# Reading a hydrolase surface with a nanobody

Start with a phenylalanine. It sits on a loop of our target, flanked by prolines, and the nanobody gathers around its ring. The target is a HAD-superfamily hydrolase, subfamily IA, variant 3, from Cyanophyceae. Every structure and binding effect here is a prediction, and may be mistaken.

The target sequence: MGKNRFKLVIFDCDGVLVDSEPIINRIFAETLTEAGFPITHAEVTQKFIGKSLKTCLEIIEASYKKPLPKNFVELCKEREIAPLQQELQPVSGITEILEQITLPKCVASNSSHRHIQMVLKLTGLLDKFDGKLYSANDVSRPKPFPDVYLYAAEQMNTNPEDCAVIEDSVPGVQAAYAAGMTVFGYAHQSDRTALAEVGAKIVFNDMRQLAQLL

The starting nanobody: QVQLQESGGGLVQAGGSLKLSCTASGLTGRFAIMGWFRQIARKKREFVASIFLKNGTVNYLDSVKGRFIISRDDAKNTLYLQMNSLKPEDTAVYYCAAVGWPLQGKHRKVEDYWGQGTQVTVSS

Predicted starting complex, target first:
């Protein structure tokens, strides 16, 4: 057990709290293809892992050298609702660990407030955070810049040095590291080295272990 | 008192090149991340490129990937942006940005630094 007592735990949302990325990536690929930008679910997953929606749209427009339809983002968000309602699951072990953690906790995500609230409600996790949800859309720069993590710490009245961050992505670990926070990387075994290389202090693959690490 | 100073902006014809420099001065240890942002008039600053200093990982705005190259000279504390195959849509004020953890008195505090900007104008 580390001897530096944390005063705040900051969770990333997608891939840490909720297992939403396979569903969202499938809908994104289907919607792009119908809009005249042919791409498969596998290609979306490979090309856009860990990137913000804004970044993904920029990549697509540049690759096809044409603009997406003006309503594209709204269409994707509307099409995600039913699949998310039907298929979305919490990350394995997260429900139990959120009950065990006695520290203050909050969420910091590159996604919009609407998305964060929806996915946490669908998985029964929303009430665990008491409205303490922070979005990169409310700050100047998304991950890998530290803005959303610094904002979360400020709103929670906690020094960055006293914050623990749970992240599953390279940009997220980079953001938390740049914020001066301690980062625990949640990873499948194949991603372990990548997270450590960008500043995860510990990399783990079973969410149930988290209480012992804090 | 860390200061970021940009240079190298100017007027260039479409298809041309410019190299931007950003020199960090003041008493500083290490930056965690440095990057370039740009601002077209009356719009929010947009990300252009970044370098993560722990391991050298670079990221680019997709519309500049393959045309722009970010690099750093550690000895000179200088960040560069080589801008090739410039297009009129690249016209903007370019800002250098850095995030670091200076020791200031009692404790380490995360600080965000910006330069004053350098104008790049690409004529058709």
């Amino acid at each position: 057990m580390g001897k530096n007592r944390f005063k705040l735990v900051i969770f990333d949302c997608d891939g840490v709290l909720v297992d939403s990325e396979p569903i969202i990536n499938r809908i994104f690929a289907e919607t792009l293809t119908e809009a005249g930008f042919p791409i498969t679910h596998a290609e979306v997953t490979q090309k856009f892992i860990g990137k913000s929606l804004k970044t993904c749209l920029e990549i697509i427009e540049a690759s096809y050298k044409k603009p997406l339809p003006k309503n594209f983002v709204e269409l994707c968000k509307e099409r995600e609702i039913a699949p998310l309602q039907q298929e979305l699951q919490p990350v394995s072990g997260i429900t139990e660990i959120l009950e065990q953690i006695t520290l203050p906790k909050c969420v910091a995500s590159n996604s919009s407030h609407r998305h964060i609230q929806m996915v946490l409600k669908l998985t029964g996790l929303l009430d665990k955070f008491d409205g303490k949800l922070y979005s990169a859309n409310d700050v100047s720069r998304p991950k890998p810049f530290p803005d959303v993590y610094l904002y979360a710490a400020e709103q929670m009245n906690t020094n960055p040095e006293d914050c623990a961050v749970i992240e599953d992505s390279v940009p997220g670990v980079q953001a938390a590291y740049a914020a001066g926070m301690t980062v625990f990387g949640y990873a499948h075994q194949s991603d372990r080295t990548a997270l450590a290389e960008v500043g995860a202090k510990i990399v783990f693959n079973d969410m149930r272990q988290l209480a012992q690490l804090l | 008192q860390v200061q970021l100073q940009e240079s190298g902006g100017g007027l260039v014809q479409a298809g041309g090149s410019l190299k931007l420099s950003c020199t960090a001065s003041g008493l500083t240890g290490r930056f965690a991340i440095m990057g370039w942002f740009r601002q077209i008039a009356r719009k929010k600053r947009e990300f252009v490129a970044s370098i993560f200093l722990k391991n050298g990982t670079v990221n680019y705005l997709d519309s500049v990937k393959g045309r722009f190259i970010i690099s750093r000279d550690d000895a000179k504390n200088t960040l560069y942006l080589q801008m090739n195959s410039l297009k009129p849509e690249d016209t903007a004020v370019y800002y250098c940005a850095a995030v670091g953890w200076p020791l200031q008195g009692k404790h380490r505090k995360v600080e965000d630094y910006w330069g004053q900007g350098t104008q790049v104008t690409v004529s058709s």

Numbering runs sequentially along each chain, without an antibody scheme. That phenylalanine is the target's F145, and the binder's I33, F37, F47 and S50 rest against it. Nearby, the target's R141 forms a salt bridge with binder D112, while its helical residues Q174, Y177, A178 and V198 meet the CDR loops. Every edit is in the binder, and we compare each mutant with the reference, the best design so far.

## 1. T57S and H107R

With T57S in CDR2 and H107R in CDR3, the nanobody is predicted to bind more tightly. T57 only grazes the target's Q174, whereas serine, lacking the methyl group, hydrogen-bonds to it. H107 has no lasting contact, and arginine just brushes the target's N159 and E161. Either edit could be responsible. Both stay, and this mutant becomes the reference.

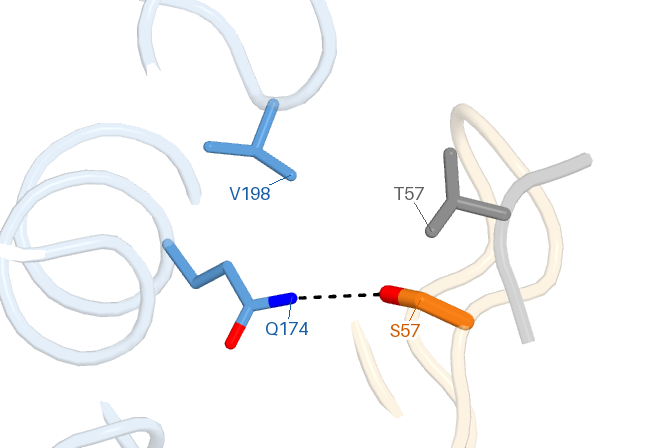
T57S beside target Q174 and V198, with the old side chain gray, the new one orange and target residues blue. Only one of the repeated predictions is pictured each time, with dashes for its possible hydrogen bonds; the text follows the consensus of the predictions, so the two can differ.

## 2. A32F and K54F

Pairing A32F in CDR1 with K54F in CDR2 is predicted to diminish binding sharply. In the reference, A32 sits against the target's A178, and K54 lies along its Y177, V198 and G199. The mutant cannot be placed reliably. Rigid rings may not fit where a methyl group and a flexible chain do, but we cannot say which is at fault. We keep neither.

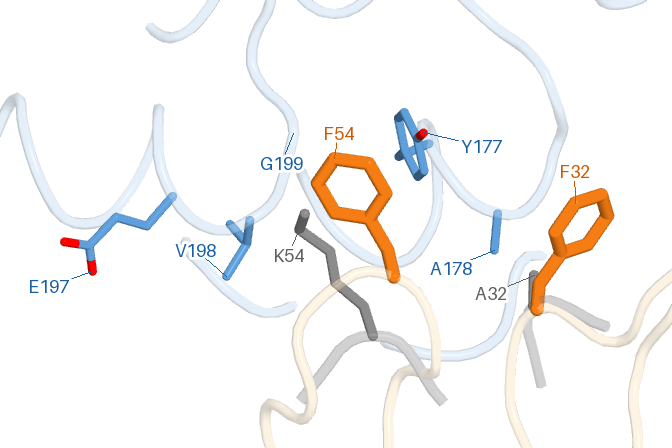
K54F and A32F with target Y177, A178, E197, V198 and G199.

## 3. F52W and N55L

Next come F52W and N55L, both in CDR2, and the mutant is predicted to bind far more weakly. F52 normally nestles among the target's Q174, Y177 and V198, while N55 skims E197 and V198. No dependable complex emerges. Tryptophan may be too large for that space, though leucine could contribute too. The reference stands.

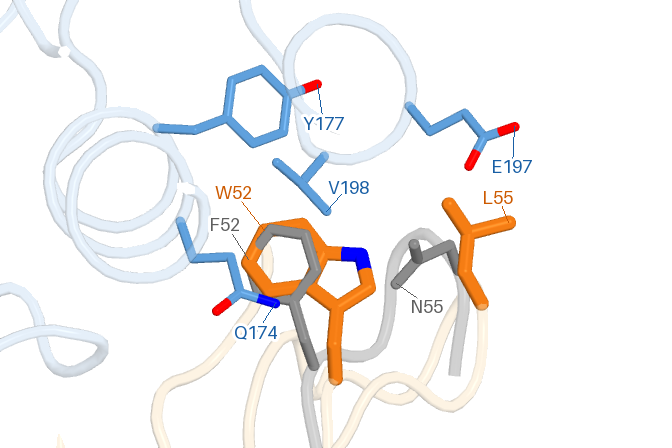
F52W and N55L near target Q174, Y177, E197 and V198.

## 4. S50G and N59T

S50G and N59T, also in CDR2, are together predicted to diminish binding. Glycine gives up serine's contact with the target's F145, and threonine, like asparagine, only grazes P144. Binder I33 also trades the target's P144 for A178. Thinner packing around this loop is a plausible cause, and we drop both edits.

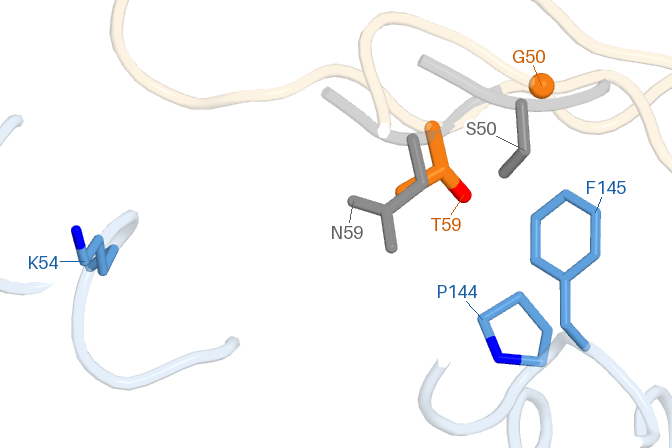
N59T and S50G with the target's K54, P144 and F145.

## 5. F52T and V99W

Combine F52T with V99W in CDR3, and the nanobody is predicted to bind much more weakly. Threonine removes the ring that meets the target's Q174, Y177 and V198. Tryptophan adds bulk where V99 now fits against the target's F145 and P146. A cavity or crowding could each explain it, but the mutant's position is too uncertain to tell. Both edits go.

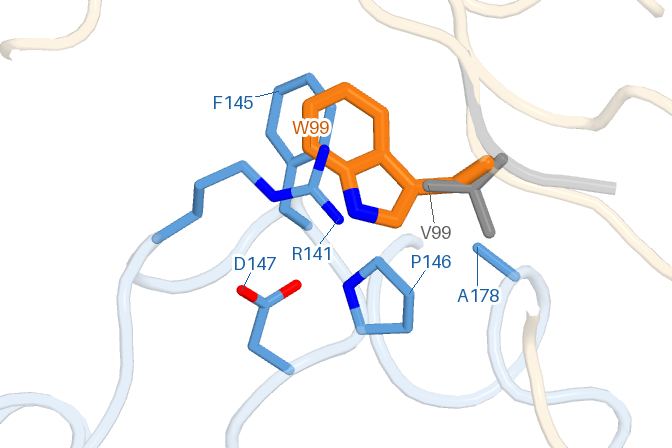
V99W, laid onto the earlier design's pose, among target R141, F145, P146, D147 and A178.

## 6. F52P and R107S

F52P with R107S is predicted to diminish binding severely. Binder R107 has only glancing contacts to lose, whereas proline removes the well-packed F52 ring and restricts the CDR2 backbone. Again, no trustworthy arrangement appears, and we keep the reference. Tryptophan, threonine and proline all fare badly here, suggesting that phenylalanine's shape matters, although each comes with a second edit.

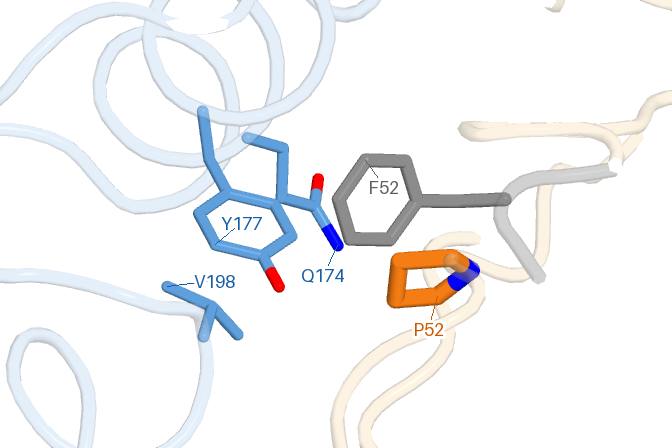
F52P facing target Q174, Y177 and V198.

## 7. A32V and L103S

A32V, together with L103S in CDR3, is predicted to boost binding. Alanine reaches only the target's A178, while valine's extra methyl groups also reach Y177. Neither leucine nor serine at 103 holds a steady contact, and binder S50 eases away from the target's F145. Fuller hydrophobic packing at 32 is the likelier explanation, though the edits are not tested apart. Both enter the new reference.

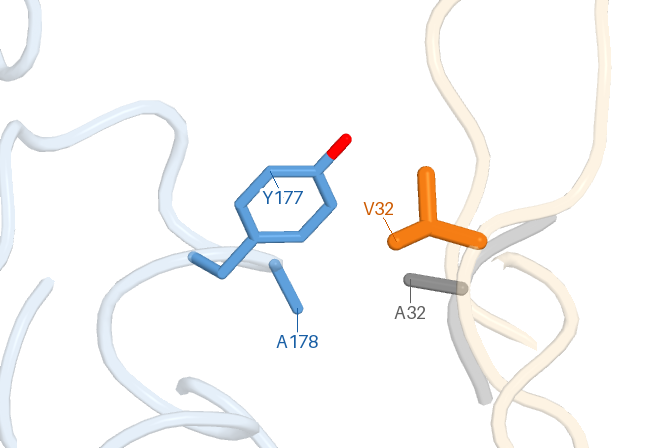
A32V next to target Y177 and A178.

## 8. S50N

On its own, S50N is predicted to diminish binding. Serine by now only brushes the target's P144 and F145. Asparagine presses against F145, and binder I33 gains contact with the target's A178. So added contact need not help: perhaps the larger polar group is awkward to bury beside an aromatic ring. Serine stays.

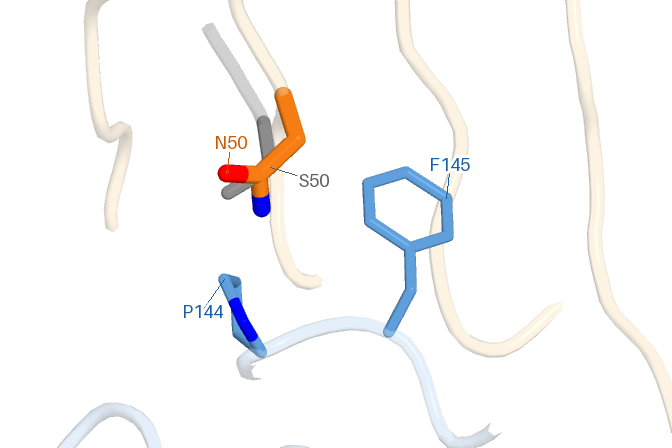
S50N beside target P144 and F145.

## 9. V32T and K54R

The mutant carrying V32T and K54R is predicted to bind more weakly. Threonine swaps one of valine's methyl groups for a hydroxyl, keeping the target's A178 but losing Y177. Arginine preserves lysine's packing and adds hydrogen bonds to the target's Y177 and the backbone of E197. Those bonds may not repay the lost hydrophobic contact, or arginine may carry its own cost. We adopt neither.

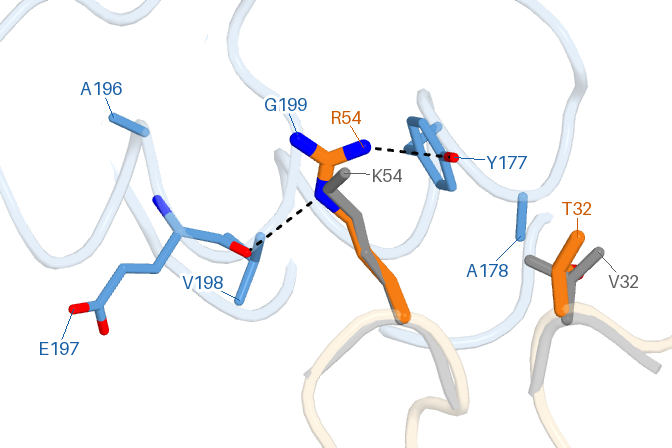
K54R and V32T with target Y177, A178, A196, E197, V198 and G199.

## 10. S57N

S57N is predicted to leave binding about the same. Asparagine's amide hydrogen-bonds to the target's Q174, as serine's hydroxyl does. Binder K54 loses touch with the target's G199, and binder D62 with the target's T55, apparently at little net cost. The reference keeps its serine.

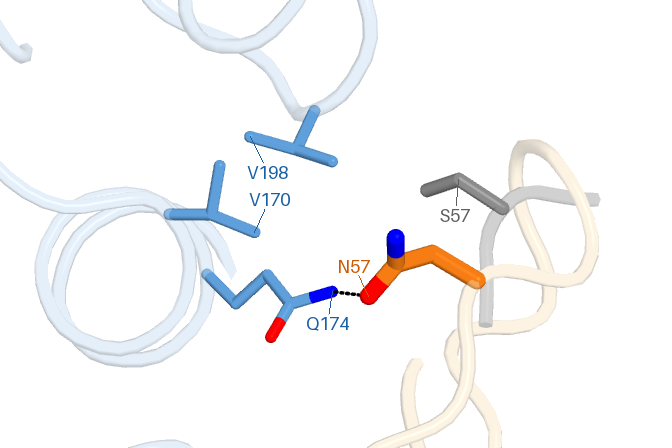
S57N near target V170, Q174 and V198.

## 11. S50T

With S50T alone, the nanobody is predicted to bind more weakly. Threonine leans on the target's F145 more than serine does, but its neighbors pay. Binder I33 loses the target's P144, F47 loses F145, and N59 loses a hydrogen bond it has been making to Q174. As with asparagine, there seems to be little room for anything larger. We retain serine.

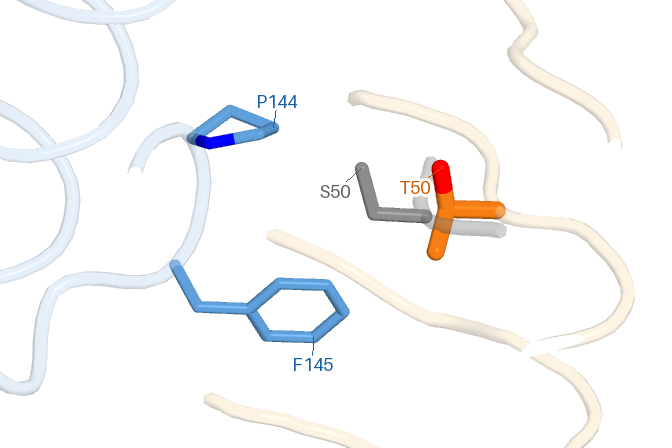
S50T against target P144 and F145.

## 12. D112G

D112G, in CDR3, is predicted to boost binding. Aspartate lies against the target's R141 and forms a salt bridge, while glycine scarcely reaches it. But the backbone of binder Y113 now hydrogen-bonds to R141. In the framework, F37 gains the target's P142, and K44 bonds to the backbone of the target's V139.

This edit comes alone, so it earns the credit. Removing the side chain may let the surfaces settle closer, outweighing a salt bridge that must compete with water. This mutant is our new reference.

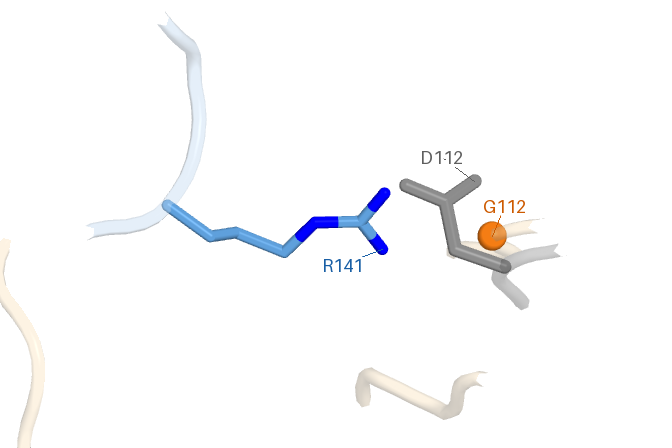
D112G beside target R141.

## 13. G35W and N59G

G35W in CDR1, combined with N59G, is predicted to diminish binding greatly. G35 lies just within reach of the target's F145, and N59 hydrogen-bonds to its Q174. The mutant has no convincing placement. Tryptophan probably crowds the space around F145, while glycine removes the bonding amide, and we cannot separate the effects. Neither is kept.

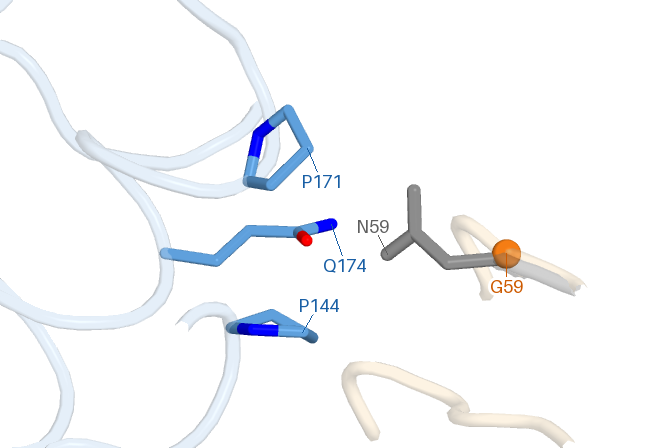
N59G, laid onto the earlier design's pose, with target P144, P171 and Q174.

## 14. S50F and W101V

With S50F and the CDR3 edit W101V, the mutant is predicted to bind far more weakly. Phenylalanine puts a ring where serine only skims the target's P144 and F145. Valine can neither match W101's broad contact with the target's Y177 nor donate its side-chain hydrogen bond to the A178 backbone. How the mutant would sit is unresolved, and either edit could be to blame. The reference holds.

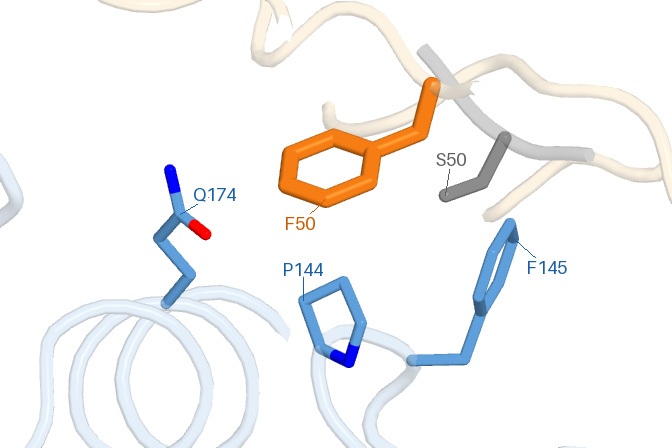
S50F with target P144, F145 and Q174.

## 15. S57V and V99T

S57V plus V99T is predicted to leave binding essentially unchanged. Valine at 57 exchanges the hydrogen bond to the target's Q174 for packing against V198. Threonine at 99 keeps the target's P146 but loses F145. Meanwhile, binder A98 gains a backbone hydrogen bond to the target's R141, and binder K54 slips off G199. Gains and losses may cancel, and we keep the reference.

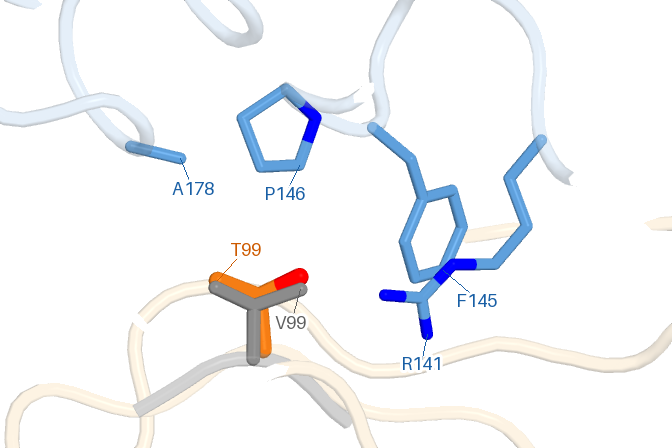
V99T among target R141, F145, P146 and A178.

## What this target wants

The best design is mutant 12, which carries A32V, T57S, L103S, H107R and D112G. It is predicted to bind far more tightly than the start, and its modelled interface is confident.

Its sequence: QVQLQESGGGLVQAGGSLKLSCTASGLTGRFVIMGWFRQIARKKREFVASIFLKNGSVNYLDSVKGRFIISRDDAKNTLYLQMNSLKPEDTAVYYCAAVGWPSQGKRRKVEGYWGQGTQVTVSS

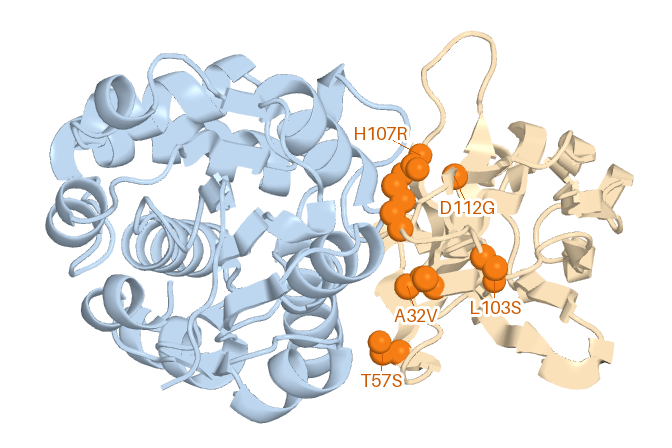
The whole final complex, with the target pale blue, the binder pale orange and side chains that differ from the start as orange spheres.

The predictions favor a hydrophobic cradle for the target's F145, built from binder I33, F37, F47, A97 and V99. Beside it, they favor staying small, with glycine at 35 and serine at 50, where every replacement tried fares worse, alone or paired.

Against the target's helices, they favor keeping the aromatic F52 and W101, with the flexible K54 and a compact hydrophobic V32 around Y177. That evidence comes from paired edits. Binder S57 and N59 offer hydrogen bonds to the target's Q174, though position 57 also appears to tolerate asparagine or valine.

Near the target's R141, the predictions prefer glycine at binder position 112 to the charge-matched aspartate, with Y113 supplying a backbone hydrogen bond and W114 the packing. They discourage adding large rings to this close-fitting interface, removing its established aromatics, or valuing a new contact without checking what its neighbors lose.